The target was Ribonuclease VapC from Solirubrobacterales bacterium.

Target sequence: MIVVDSSVWIDFLRQAGTPQESELVELAGSDHDVALTGSILTEVLRGCDSDSEAEQIGQHLLNFTVLEPESELEYLRAAQVFREARSRGVTVHGLGDLLVASACLSKDAWLLHNDRDFDNLAAVSDLKIWKPTA

Starting minibinder sequence: QKITKEELEEIIKEFKQYIKDVREELKEELEEKENVTEEDIEKADRLIRILTKFENLFIRKVVRKYKKQQ

Predicted starting complex, target first:
């Protein structure tokens, strides 16, 4: 399972031409399980210019696996991930990033991202980063 | 579950019809506006490009699945 962060979905929507965007296209055409979280979905759709755009983009995103929290323990893990990272000199600035990281750890999933905060977090945690092949 | 050639062709046809329907809907919305700007047209075109990108992803996945079954 590969969770694709909002930073990569936004690159895809903007046609930014990043390696992460190209990797998303490769993974979506493959047998890999491409997933996102509810917080990723919210973050992508809050950037839409209209309710109509959000509905149509949302319907397409909902064709991928959408991870729901297994229980309230996933939120407790997100808070613990923040404290453990901070104790090792890494401060994660976004609540959304903590929720994405907690979801990945809960599912033992890989994360495809274009946000340095996840690289910093992975250096001090068990978070697995999916690297573009090219 | 196995996908027949006829089912594959129907799926592709439905995706193409969806884009055509969205394009028509956006055109009607612009025609109802009193003052259509270049920004309004650019936003409509951008949405169509985005939706086309998503459909191409799903078409590619369905075609690959069909070819694997052959």
């Amino acid at each position: 399972m590969i969770v694709v962060d909002s930073s990569v979905w936004i690159d895809f929507l903007r046609q930014a031409g990043t390696p992460q965007e190209s990797e998303l296209v490769e993974l979506a055409g493959s047998d890999h399980d491409v997933a996102l979280t509810g917080s990723i979905l919210t973050e992508v759709l809050r950037g839409c210019d209209s309710d109509s755009e959000a509905e149509q983009i949302g319907q397409h995103l909902l064709n991928f696996t959408v991870l729901e929290p297994e229980s309230e323990l996933e939120y407790l893990r997100a808070a613990q991930v923040f404290r453990e990272a901070r104790s090792r000199g890494v401060t994660v600035h976004g609540l959304g990033d903590l929720l994405v990281a907690s979801a990945c750890l809960s599912k033992d999933a890989w994360l495809l991202h274009n946000d340095r905060d996840f690289d910093n977090l992975a250096a001090v945690s068990d978070l697995k980063i999916w690297k573009p092949t090219a | 579950q196995k996908i027949t050639k006829e089912e594959l062709e129907e799926i592709i046809k439905e995706f193409k019809q969806y884009i055509k329907d969205v394009r028509e809907e956006l055109k009607e919305e612009l025609e109802e506006k009193e003052n259509v700007t270049e920004e309004d047209i650019e936003k409509a075109d951008r949405l169509i490009r985005i939706l086309t990108k998503f459909e191409n992803l799903f078409i590619r996945k369905v075609v690959r699945k069909y070819k694997k079954q052959q």

All structures and changes in binding described here were predicted by computation, and none was confirmed by measurement.

The first step, Lys53Phe in the binder's second helix, decreased predicted affinity. The lysine had hydrogen-bonded to the backbone of target Phe12, lain against Phe12 and Gln15, and formed a salt bridge with Glu21. The variant could not be placed reliably on the target. A rigid aromatic ring can make neither polar bond and may also have fitted this space poorly. The starting design remained the baseline.

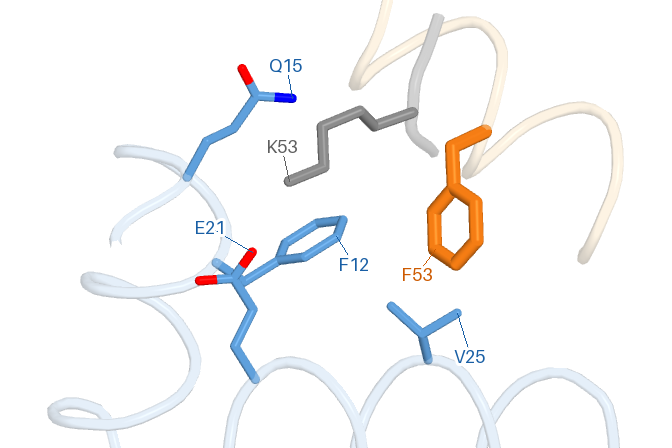
Lys53Phe near target Phe12, Gln15, Glu21 and Val25, with the old side chain gray, the new one orange and target residues blue. The close-ups each come from a single predicted structure, whose polar contacts are dashed; the discussion ignores those that don't recur across predictions.

Arg46Ser with Arg60Ile, both in the second helix, was predicted to be neutral and was not kept. Serine gave up the salt bridge from Arg46 to target Glu53, and isoleucine only grazed target Val25, against which Arg60 had rested. Neither arginine seemed essential, although opposing effects could have cancelled.

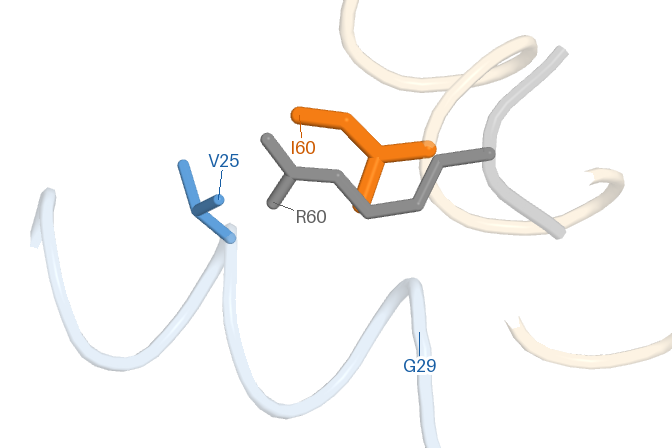
Arg60Ile beside target Val25 and Gly29.

Pairing Tyr18Arg in the first helix with Arg60Glu produced a predicted loss, and the baseline stood. Tyr18 had contacted target His60, and binder Arg60 had contacted target Val25. The variant had no dependable modelled position. Losing the aromatic ring or placing a carboxylate beside the nonpolar valine could each have been responsible.

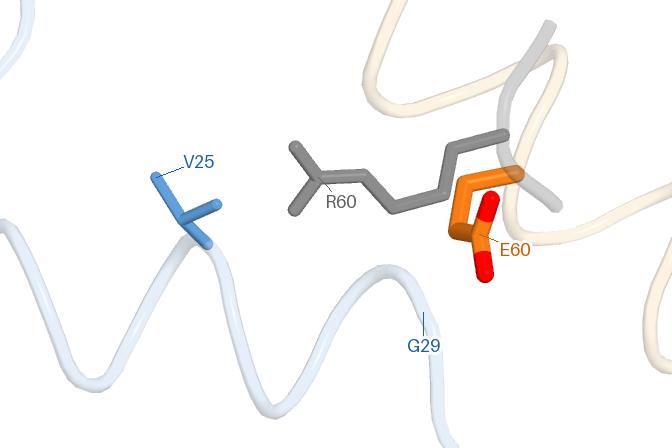
Arg60Glu beside target Val25 and Gly29.

Lys53Arg increased predicted affinity and became the baseline. Arginine kept the lysine's hydrogen bond to the target Phe12 backbone, its contacts with Phe12 and Gln15, and its salt bridge to Glu21. The unchanged partners did not explain the gain, but the broader guanidinium group may have reached the backbone and the carboxylate with better geometry.

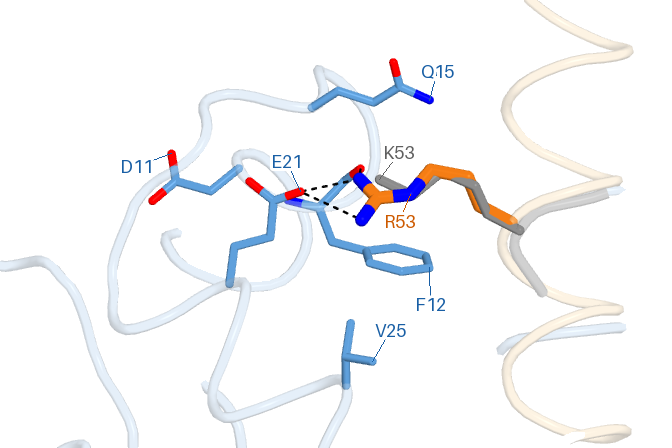
Lys53Arg among target Asp11, Phe12, Gln15, Glu21 and Val25.

With Leu51Met, in the second helix, the modelled interaction got weaker. Leucine had rested against target Gln56, whereas the methionine variant's placement was uncertain. Both side chains are nonpolar, so the compact, branched shape of leucine may have mattered. The swap was dropped.

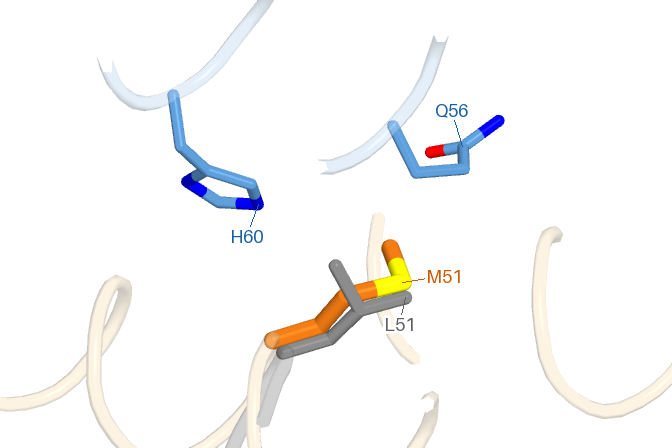
Leu51Met near target Gln56 and His60.

Leu51Gln, at the same position, caused a large predicted loss and was also dropped. Again no reliable complex emerged to show what replaced the contact with target Gln56. Glutamine is flexible like methionine but also polar, and the larger penalty suggested that this position preferred a hydrophobic group, despite its polar partner.

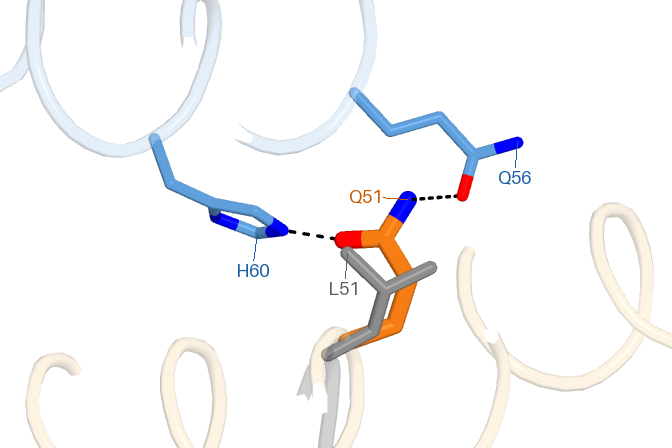
Leu51Gln near target Gln56 and His60.

The next step combined Arg53Ala with Glu55Asp and was predicted to be deleterious, leaving the baseline unchanged. Alanine removed the side chain that had engaged target Phe12, Gln15 and Glu21, while aspartate shortened the one that had met target His60. The binder's position became uncertain. Lost reach at either site was a plausible cause.

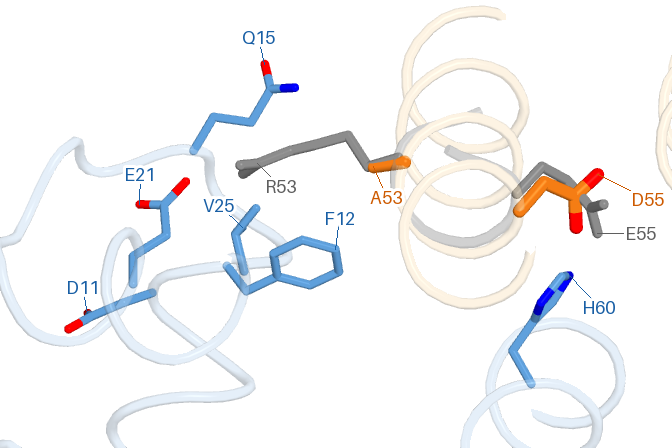
Arg53Ala and Glu55Asp with target Phe12, Gln15, Glu21 and His60.

Leu57Val, in the second helix, left predicted affinity about the same and was not adopted. Leucine had covered target Phe12, Val25 and Ala28, but the smaller valine retained only Ala28. Target His60 also lost a hydrogen bond from binder Tyr18 and a contact with binder Glu55. The contacts did not explain why these losses were tolerated.

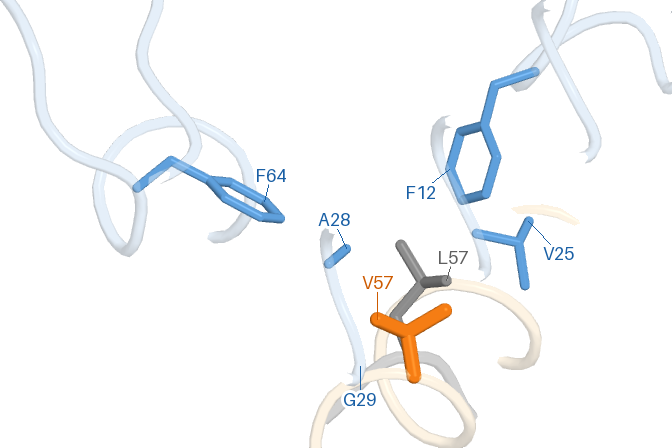
Leu57Val facing target Phe12, Val25 and Ala28.

Phe54Tyr together with Arg60Trp was far inferior by the score and was discarded. In the baseline, binder Phe54 sat among target Phe12, Leu13, His60 and Leu61, and binder Arg60 formed a salt bridge with target Glu26. The variant could not be docked with confidence. A hydroxyl may have been costly in that largely hydrophobic pocket, but the bulky, uncharged tryptophan could also have contributed.

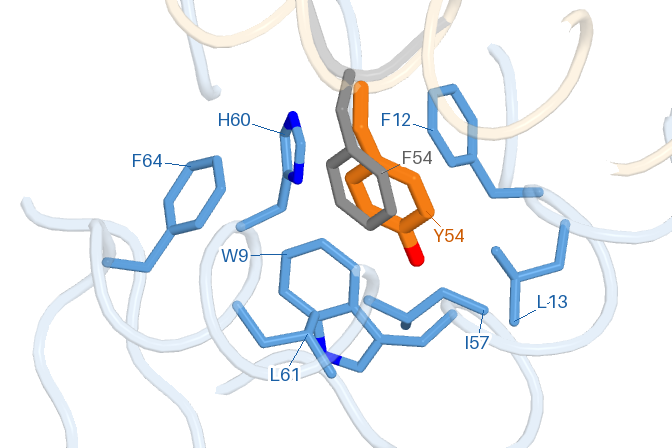
Phe54Tyr among target Trp9, Phe12, Leu13, Ile57, His60, Leu61 and Phe64.

A predicted gain followed from Leu57Ile, which was carried forward. Isoleucine met the same target residues as leucine: Phe12, Val25 and Ala28. Elsewhere, binder Lys43 gained contact with target Asp49, and binder Phe54 with target Phe64. Isoleucine branches near the backbone, as valine does, but has leucine's volume, a combination that may have seated the helix better on this nonpolar patch.

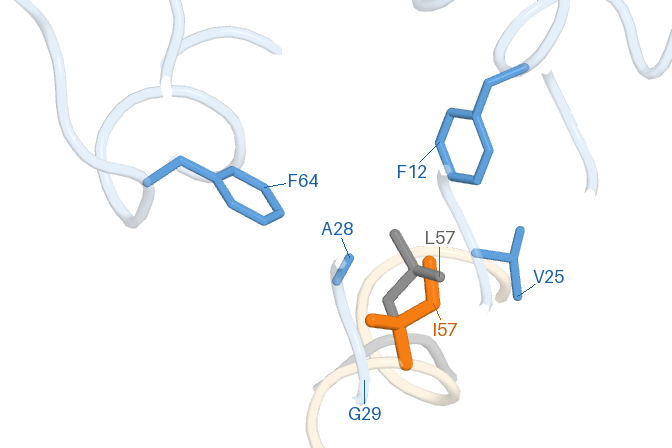
Leu57Ile facing target Phe12, Val25 and Ala28.

Glu55His with Lys61Ala, both in the second helix, made the modelled interaction much weaker, and neither was kept. Glu55 had hydrogen-bonded to target His60, whereas histidine found no consistent partner. Lys61 had lain across target Gly29, but alanine only brushed Ala28 and Gly29. Binder Phe58 also lost its contact with His60. Reduced coverage of both sites probably mattered, though the swaps could not be separated.

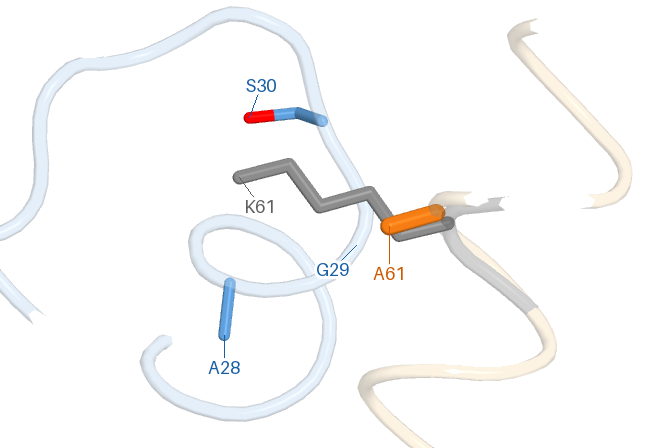
Lys61Ala near target Ala28, Gly29 and Ser30.

Arg53Ile plus Glu55Asn gave no clear predicted change, so the baseline was retained. Isoleucine traded the arginine's polar bonds and its Gln15 contact for nonpolar contact with target Phe12 and Val25. Asparagine only skimmed target His60, without the hydrogen bond. Binder Arg46 left target Glu53 for Arg14 and Gln15, and binder Lys43 formed a salt bridge with target Asp49. Binder Ile50 and Phe54 lost contact with target Ile57 and Leu13, respectively. The gains may have offset the losses, suggesting that charge at binder positions 53 and 55 was not indispensable.

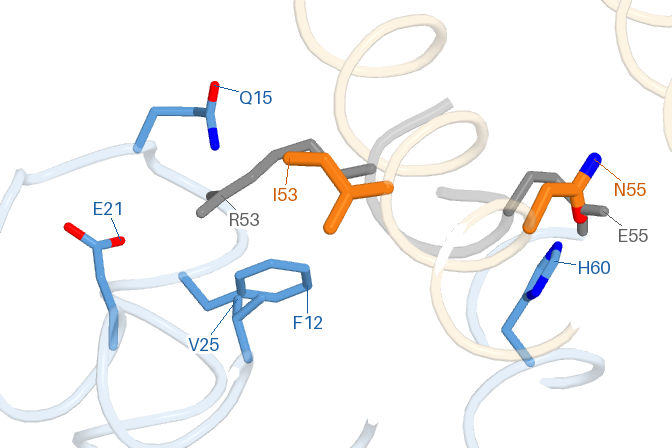
Arg53Ile and Glu55Asn with target Phe12, Gln15, Glu21, Val25 and His60.

Glu25Met in the first helix and Phe58Lys in the second were together predicted to be beneficial, and both entered the baseline. Binder Glu25 had lacked a stable partner, while methionine lightly touched target Ser52 and Gln56. Lysine exchanged the phenylalanine's contacts with target His60, Asn63 and Phe64 for a hydrogen bond to His60. Binder Glu29 also gained a hydrogen bond to target Ser52. Closer engagement of the first helix may have helped, but neither swap was tested alone.

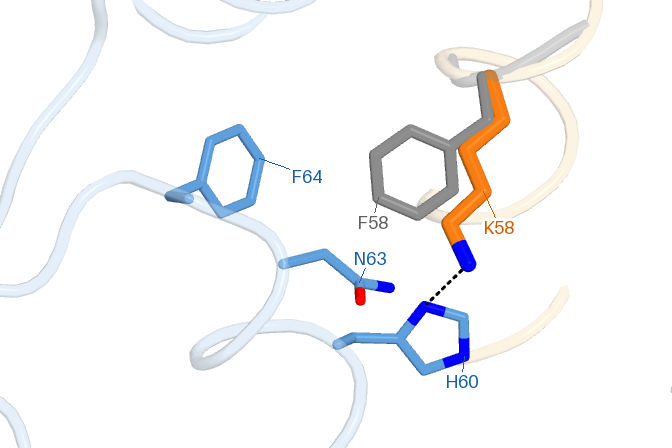
Phe58Lys near target His60, Asn63 and Phe64.

Glu39Lys, early in the second helix, was predicted to be neutral and was not retained. Neither side chain engaged the target consistently, which probably explained why reversing the charge mattered so little.

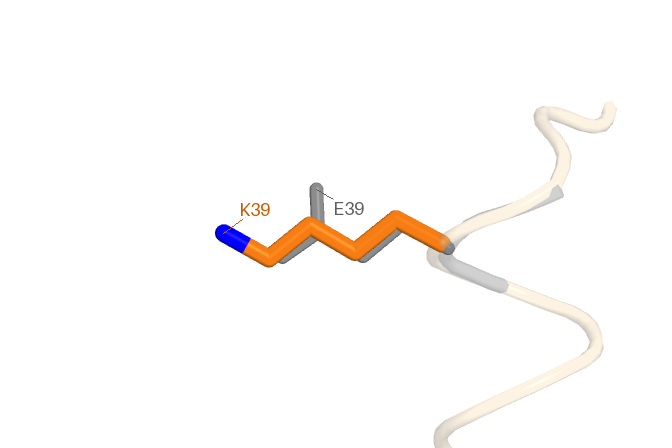
Glu39Lys, with no target residue close enough to be drawn.

Predicted affinity likewise held steady with Asn35Gly, in the loop between the binder's helices. Neither residue had a lasting target contact, and any added flexibility had no evident effect. Asn35 stayed in the baseline.

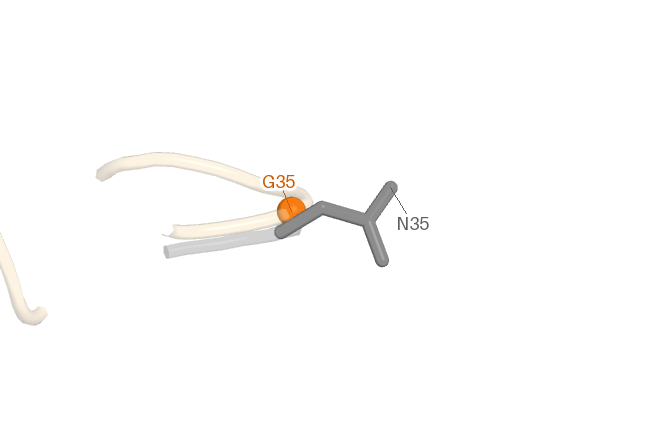
Asn35Gly, with no target residue in range of the close-up.

Arg60Met with Val62Ala, both in the second helix, was superior by the score and formed the new baseline. Arg60 had by then only grazed target Val25, whereas methionine settled against Val25 and Gly29. Binder position 62 had no regular target contact before or after. A flexible, nonpolar side chain plausibly suited the valine and glycine surface, although an indirect contribution from Val62Ala could not be excluded.

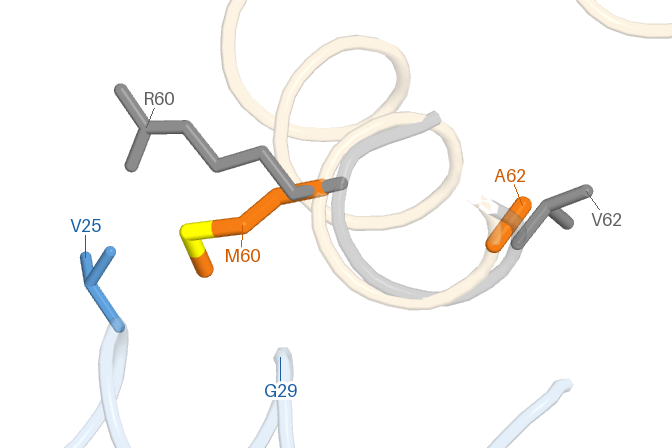
Arg60Met and Val62Ala with target Val25 and Gly29.

Lys20Glu, in the first helix, made no appreciable difference to the modelled interaction and was left out. Neither residue made steady contact with the target, consistent with a position outside the interface.

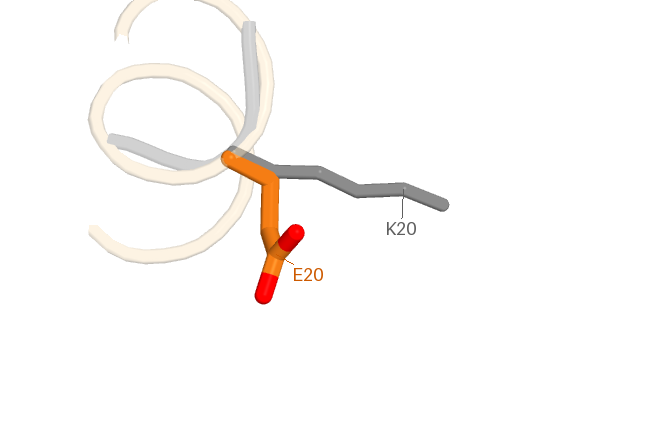
Lys20Glu, with no target residue near enough to be shown.

The best design carried Glu25Met, Lys53Arg, Leu57Ile, Phe58Lys, Arg60Met and Val62Ala. It was far superior to the starting design by the score, and its interface was predicted with confidence.

Final sequence: QKITKEELEEIIKEFKQYIKDVREMLKEELEEKENVTEEDIEKADRLIRILTRFENIKIMKAVRKYKKQQ

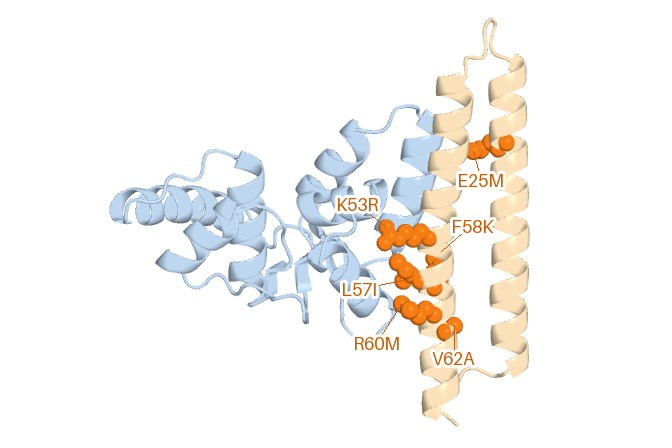
The final complex, with the target pale blue, the binder pale orange and side chains that differ from the start shown as orange spheres.

Overall, the predictions favored a hydrophobic face on the binder's second helix. Binder Phe54 sat among target Phe12, Leu13, His60 and Leu61, flanked by binder Leu47, Ile50 and Leu51 along target Leu13, Glu53, Gln56 and Ile57. Leucine was preferred at binder position 51, and isoleucine at binder position 57, over target Phe12, Val25 and Ala28. Methionine at position 60 appeared to suit target Val25 and Gly29.

Polar and charged side chains surrounded this core. Arginine was favored over lysine at binder position 53, where it engaged target Glu21 and the Phe12 backbone. Binder Lys43, Arg64 and Lys68 paired with target Asp49, Glu26 and Asp31, respectively, although none was varied. Binder Tyr18 and Glu55 met target His60, while binder Met25 and Glu29 reached target Gln56 and Ser52. The hydrogen bond from binder Lys58 was not evident in the final model.

The predictions argued most directly against phenylalanine at binder position 53 and against methionine or, especially, glutamine at 51. Tyr18Arg with Arg60Glu, Arg53Ala with Glu55Asp, Phe54Tyr with Arg60Trp, and Glu55His with Lys61Ala were disfavored as pairs, with individual responsibility unresolved. The swaps at binder positions 20, 35 and 39, outside the interface, offered no predicted advantage.